Varying a minibinder against a Micromonospora WXG100 protein

The surface this binder covers is a long, mostly helical stretch of a WXG100 family type VII secretion target from Micromonospora. Leucines, alanines and aromatic rings make much of it hydrophobic, with polar side chains scattered among them. An 80-residue minibinder lays its first and fourth helices against it.

Target sequence: MRPLDVDPEQLRLAAGGVQRAGERLEQQWQRLRATADGMGDIFGGDDVGGLIGASYQAAQQIAEQSITSVVAAFAGFGDGLAKMGTAYDEVESRNAALFDRFN

Starting binder: SLKRRQLVDLLRALQDALRAKGGDSPTTKEQVRKLQEIVEAIERGDSSKAHRAIREAYDVFIKQGDKNIGYLLLYLIKRT

Structure prediction before any mutation:
């Protein structure tokens, strides 16, 4: 096997893996958030306030936006891998069909 | 506790997502290793060590350009 070789099946497996991992991350975030909302949750401590200079509400908003962006990034990356794998298979199928017609 | 298990599950899901995207790259290995230090501290119930591990992971993610993950980690500090 050569470095940098493209294998559509490996791309589809990687796409599925990334997509499922992103879905599990979102699921775990929702479970954690549901528990935190039910208990009341407060940002505090010098690390958060000092690093981002944020009020409680701003820090919560930043955290919500951050997880949303992370989940979306994994979903987008997985979708891109899947599309590349499908496009690659389509080209290979056309080439194989064309070759069979001449032989 | 339930919160402790939920935090570990979230962090492990993040490790899995990072591995799935970045594979064996040195950047990904460092990110996963730093998250593992947080998981181990939480599982031991060592909040002081968990807070230090979160701060170290934050610095790694920020330096590597993943500030959204860094800010998520800071959000988790209050839960450890």
């Amino acid at each position: 096997m050569r470095p940098l070789d493209v294998d559509p099946e490996q791309l589809r497996l990687a796409a599925g893996g990334v997509q499922r991992a992103g879905e599990r991350l979102e699921q775990q975030w929702q479970r954690l958030r549901a528990t935190a909302d039910g208990m009341g949750d407060i940002f505090g401590g010098d690390d958060v306030g000092g690093l981002i200079g944020a009020s409680y509400q701003a820090a919560q908003q930043i955290a919500e936006q951050s997880i949303t962006s992370v989940v979306a990034a994994f979903a987008g990356f997985g979708d891109g891998l899947a599309k590349m794998g499908t496009a690659y298979d389509e080209v290979e199928s056309r080439n194989a069909a064309l070759f069979d017609r001449f032989n | 506790s339930l919160k402790r298990r939920q935090l570990v599950d979230l962090l492990r899901a993040l490790q899995d997502a990072l591995r799935a995207k970045g594979g064996d790259s040195p950047t990904t290995k460092e990110q996963v290793r730093k998250l593992q230090e947080i998981v181990e501290a939480i599982e031991r119930g060592d909040s002081s060590k968990a807070h230090r591990a979160i701060r170290e992971a934050y610095d790694v993610f920020i330096k590597q350009g993943d500030k959204n993950i860094g800010y998520l980690l800071l959000y988790l500090i209050k839960r450890t």

Structures and outcomes alike are computed, with each effect judged by a prediction model's interface score and nothing measured in a lab. Each mutant is made from the running best, initially the starting binder, and compared with it. All substitutions are in the binder, and they carry forward only when a mutant becomes the running best.

Q: What does L18Y/I77V do? L18 in helix 1 rests on target F74, while I77 in helix 4 only grazes target V48.

A: The pair is predicted to be harmless, with no gain. Y18 still meets F74, suggesting that a ring can stand in for leucine here. V77 has no steady partner, and binder L72 loses touch with target I67.

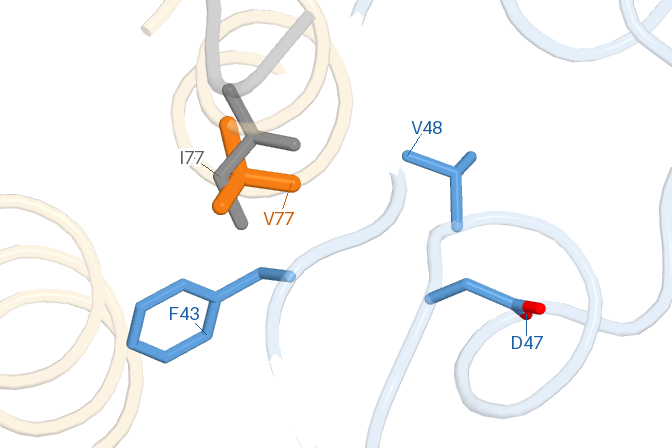
I77V near target F43, D47 and V48, with the old side chain gray, the new one orange and target residues blue. These views use one predicted model apiece and draw its polar contacts as dashes; some don't hold up in repeat predictions, and the text doesn't count them.

Q: How does L18R/R55D/Y58A fare? L18 contacts target F74, whereas R55 and Y58 in helix 3 make no lasting contact with the target.

A: It scores far below the running best, and the model cannot place it with confidence. A charge against F74 is a plausible cause, but the helix 3 substitutions could also disturb the binder's own fold.

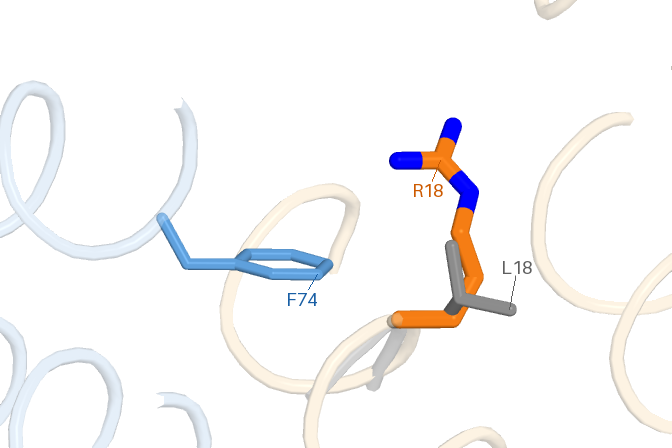
L18R beside target F74, with the mutant laid onto the earlier design's pose.

Q: What about K3V/L7V, early in helix 1? K3 lies against target M39, and L7 against target L32.

A: This mutant is expected to be a much stronger binder and becomes the running best. The valines keep the same partners, binder L2 picks up target T35, and binder L74 leaves target L51. Compact, uncharged side chains may fit this hydrophobic patch better, though neither substitution is tested alone.

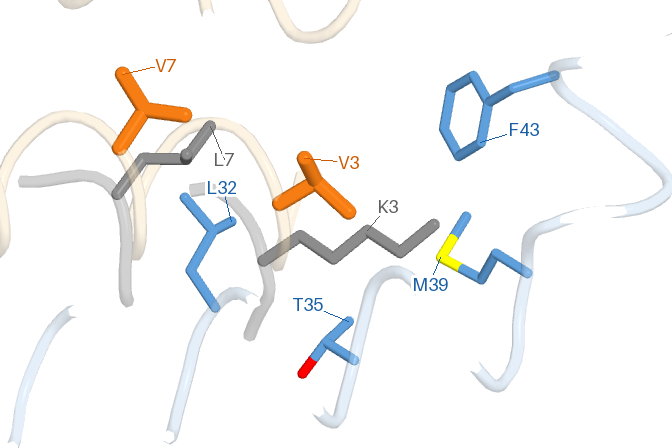
K3V/L7V with target L32, T35, M39 and F43.

Q: What happens with L72H? L72 in helix 4 sits against target W29 and I67.

A: It is predicted to be very harmful, and no reliable binding arrangement emerges. Histidine's polar nitrogens need hydrogen-bond partners, which this largely hydrophobic spot probably cannot supply.

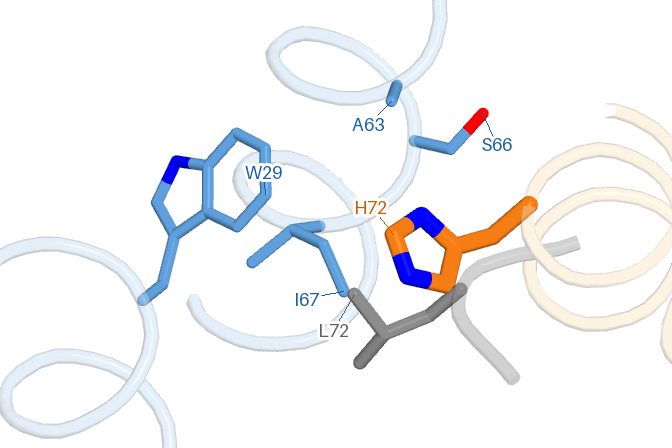
L72H among target W29, A63, S66 and I67.

Q: How does Q6A compare? Q6 in helix 1 touches target R31, L32 and T35, and hydrogen-bonds to T35.

A: It scores about level with the running best. A6 retains only L32, binder L2 loses T35, and binder D9 gains packing against R31. The hydrogen bond appears dispensable, perhaps because water serves T35 about as well.

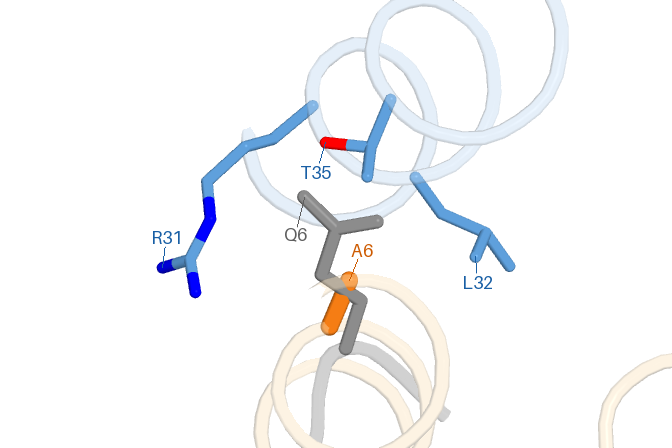
Q6A beside target R31, L32 and T35.

Q: What comes of L10Y? L10, midway along helix 1, contacts target L25, Q28 and W29.

A: Affinity is expected to stay about the same. Y10 keeps those partners, so there seems to be room for a ring. Elsewhere, binder R55 forms a salt bridge with target D47, binder N68 hydrogen-bonds to target S66, and binder L72 reaches target A63. Added contacts need not improve a prediction.

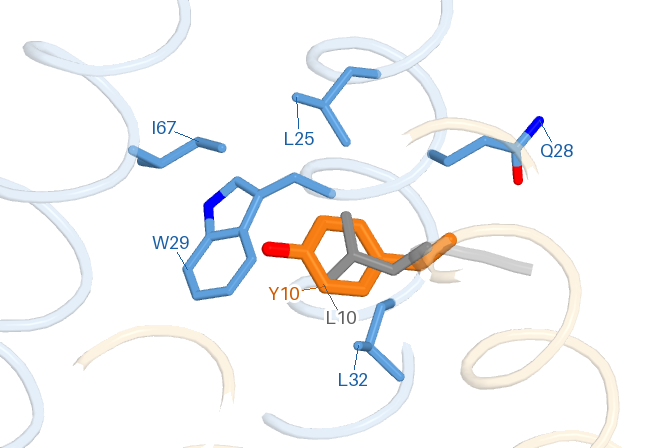
L10Y with target L25, Q28, W29, L32 and I67.

Q: What does L18T do, replacing the helix 1 leucine that leans on target F74?

A: The mutant is inferior by the score. T18 only brushes F74, although binder L74, Y75 and K78 gain contacts with target L51, F43 and D46, respectively. Since tyrosine is tolerated, the position probably needs more hydrophobic reach than threonine offers.

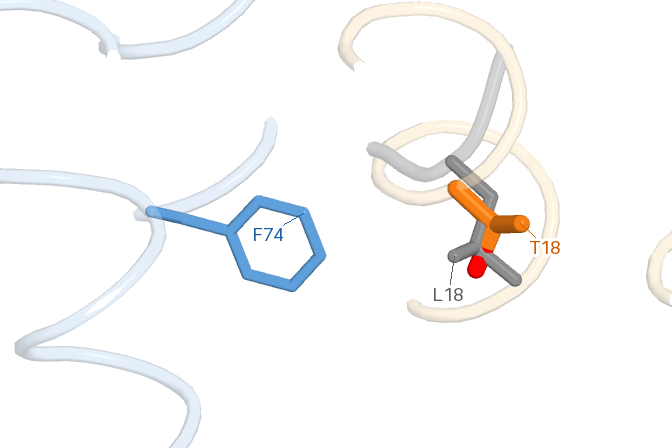
L18T next to target F74.

Q: How about D9N/S48A/N68D? D9 in helix 1 forms a salt bridge with target R31, S48 in helix 3 has no regular target partner, and N68 in helix 4 touches target S66.

A: Together they are predicted to be harmless, and the running best stands. N9 trades the salt bridge for contact with target Q28, D68 keeps S66 and hydrogen-bonds to target S69, and A48 stays off the interface. Binder L74 also regains target L51. The polar changes may each matter little, or they may cancel.

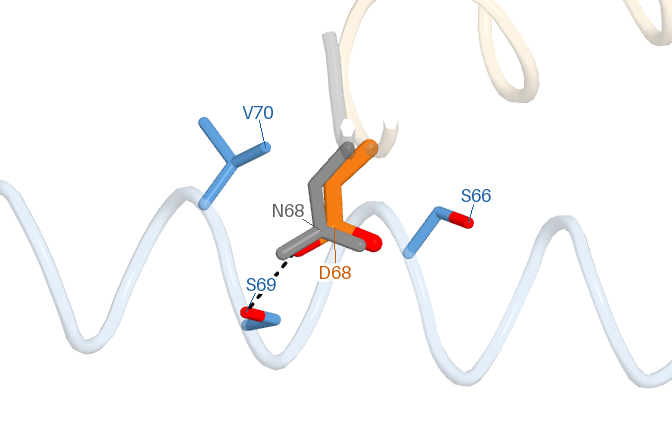
N68D with target S66, S69 and V70.

Q: What is the effect of Y71F, which takes the hydroxyl off a helix 4 residue lying against target I62?

A: The score hardly moves. F71 gives up I62 and just skims target S66, suggesting that neither the hydroxyl nor the I62 contact contributes much.

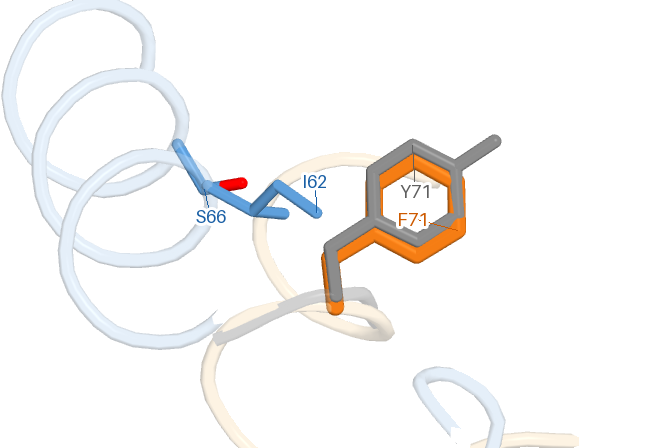
Y71F near target I62 and S66.

Q: Where does K78F land? K78, near the end of helix 4, makes only glancing contact with target F43.

A: It is expected to enhance affinity, and the mutant becomes the running best. F78 settles on target Y56 and A59, and binder Y75 now touches and hydrogen-bonds to Y56, while binder V3 loses target M39. The ring likely covers a hydrophobic patch that the flexible, charged lysine leaves unused.

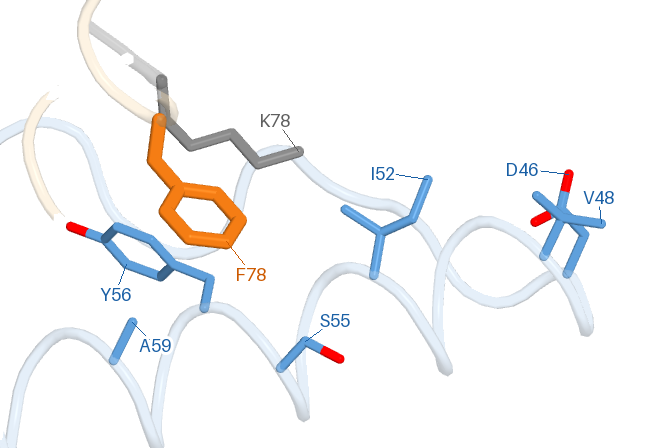
K78F with target D46, V48, I52, S55, Y56 and A59.

Q: What follows from D9N/L72F/R79L? D9 touches target Q28 and pairs with target R31. In helix 4, L72 meets target W29 and I67, while R79 lies against target A36 and Y56, hydrogen-bonding to the latter.

A: Superior by the score, this mutant takes over as the running best. F72 adds target A63 to the leucine's partners, L79 turns to target L32, and binder Y75 gains a hydrogen bond to target Q60. N9 scarcely reaches Q28. Fuller hydrophobic packing along helix 4 is a reasonable explanation, but the credit belongs to the set.

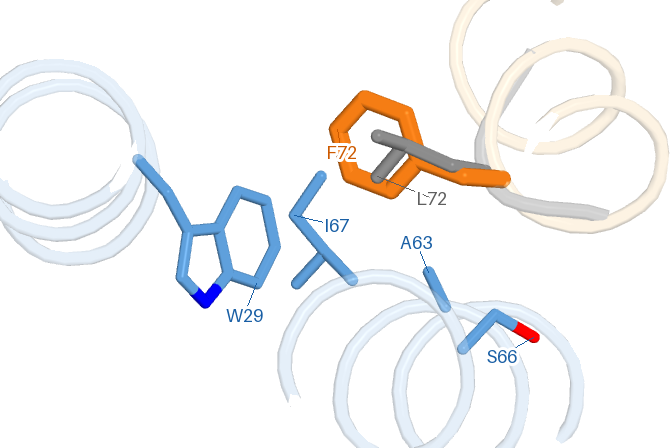
L72F among target W29, A63, S66 and I67.

Q: How does Y75M fare? Y75 in helix 4 spans target W29, Y56, A59, Q60 and A63, with hydrogen bonds to Y56 and Q60.

A: A weaker binder is expected. M75 contacts target A59, I62 and A63 but loses W29 and the hydrogen bonds, and binder F78 comes off Y56. New contacts from binder N68 to target S69 and binder L79 to target I42 apparently do not compensate. Tyrosine probably suits this site by offering both a broad ring and a polar tip.

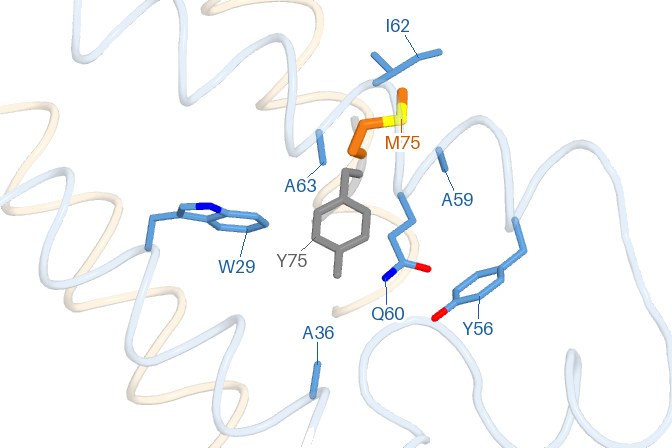
Y75M with target W29, A36, Y56, A59, Q60, I62 and A63.

Q: What about A17S/A20T/N68R? In helix 1, A17 nestles against target A21 and F74, and A20 against target V18. N68 in helix 4 touches target S66.

A: The combination is expected to reduce affinity sharply. S17 keeps F74 and hydrogen-bonds to the backbone of A21, T20 contacts target G17, V18 and A21, and R68 stays on S66. Binder A13 gains target Q28, but binder L18 loses F74. Larger, polar groups may disturb the close fit that alanines allow between helices, though R68 could share the blame.

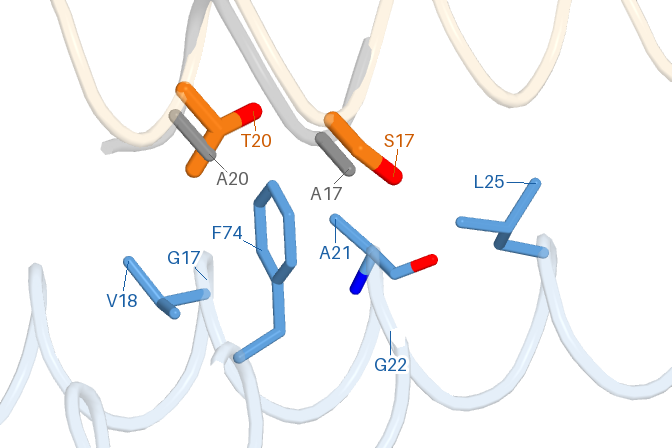
A17S/A20T facing target G17, V18, A21, G22, L25 and F74.

Q: What happens with N9T/I69W/L76E? N9 lightly touches target Q28. In helix 4, I69 rests on target V70 and L76 grazes target L32.

A: This mutant is far inferior by the score. T9 contacts Q28, but W69 leaves V70 and merely skims target S66, and E76 has no stable partner. Binder L10 and L18 also lose target L25 and F74, respectively. Tryptophan's bulk, glutamate's charge near a hydrophobic surface, or both may be unsettling the interface.

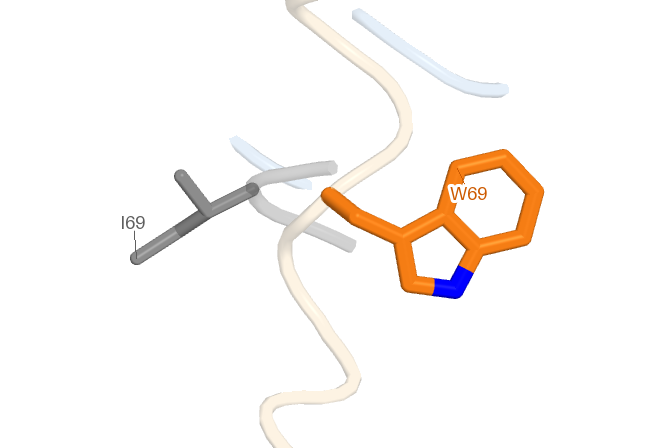
I69W with the old binder laid onto the new pose and no target residue close enough to be drawn.

Q: How does F72V/L76F/F78Q compare? Along helix 4, F72 contacts target W29, A63 and I67, L76 brushes target L32, and F78 covers target F43, Y56 and A59.

A: It scores on a par with the running best, which stays. V72 contacts target S66 and I67, F76 sits against L32, Q78 keeps Y56, and binder Y71 touches target I62. The new ring at 76 may offset the rings removed, but the contacts alone cannot establish that.

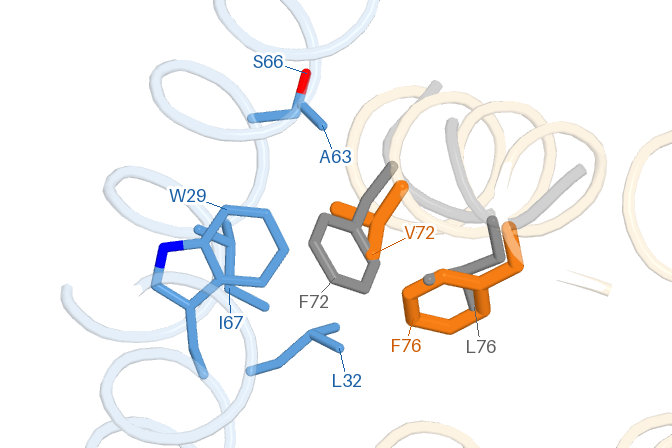
F72V/L76F with target W29, L32, A63, S66 and I67.

Q: What does Q6Y do? Q6 in helix 1 lies against target L32 and T35, with a hydrogen bond to T35.

A: It is predicted to be severely harmful, leaving the model unsure where the binder sits. Because alanine is tolerated here in an earlier design, crowding by the ring is a likelier cause than loss of the hydrogen bond.

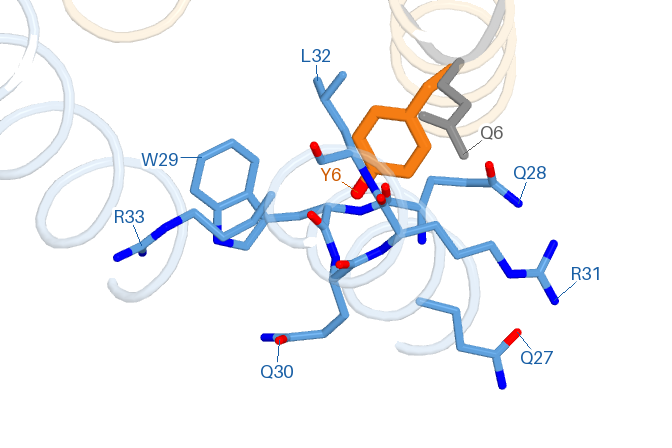
Q6Y near target Q27 through R33, with the mutant laid onto the earlier design's pose.

The best design overall carries K3V/L7V/D9N/L72F/K78F/R79L. It scores far above the starting binder, and its interface is predicted with confidence.

Final binder: SLVRRQVVNLLRALQDALRAKGGDSPTTKEQVRKLQEIVEAIERGDSSKAHRAIREAYDVFIKQGDKNIGYFLLYLIFLT

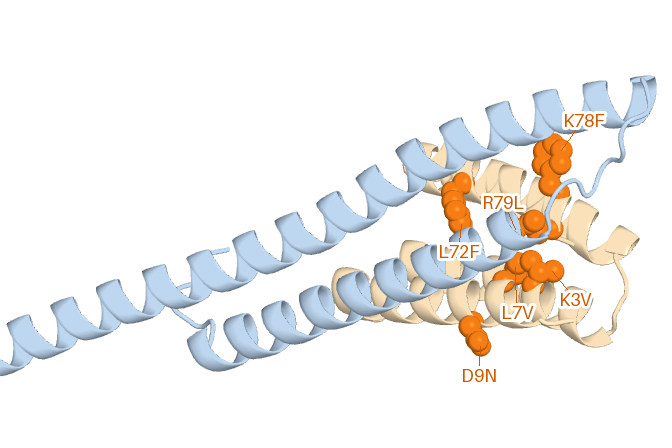
The whole final complex, with the target pale blue, the binder pale orange and side chains that differ from the start as orange spheres.

For this target, the predictions favor a mostly hydrophobic two-helix face with side chains sized to each spot. On helix 1, that means valines at 3 and 7, favored as a pair, against target M39 and L32. Leucine or tyrosine serves at 10, over target L25 and W29, and at 18, against target F74. Position 6 accepts glutamine or alanine, and alanines are the safer choice at 17 and 20, opposite target A21 and V18.

On helix 4, they favor isoleucine at 69 against target V70, a nonpolar residue at 72 near target W29 and I67, and tyrosine at 75 to hydrogen-bond with target Y56 and Q60. Phenylalanine is preferred to lysine at 78, over target Y56 and A59, and leucine at 79 belongs to a favorable set. The salt bridge from binder position 9 and the hydroxyl at 71 appear optional.

The clearest things to avoid, by these predictions, are tyrosine at 6, threonine at 18, histidine at 72 and methionine at 75. Charge at 18 or 76, tryptophan at 69, arginine at 68 and polar residues at 17 and 20 are also suspect, though each is seen only alongside other substitutions.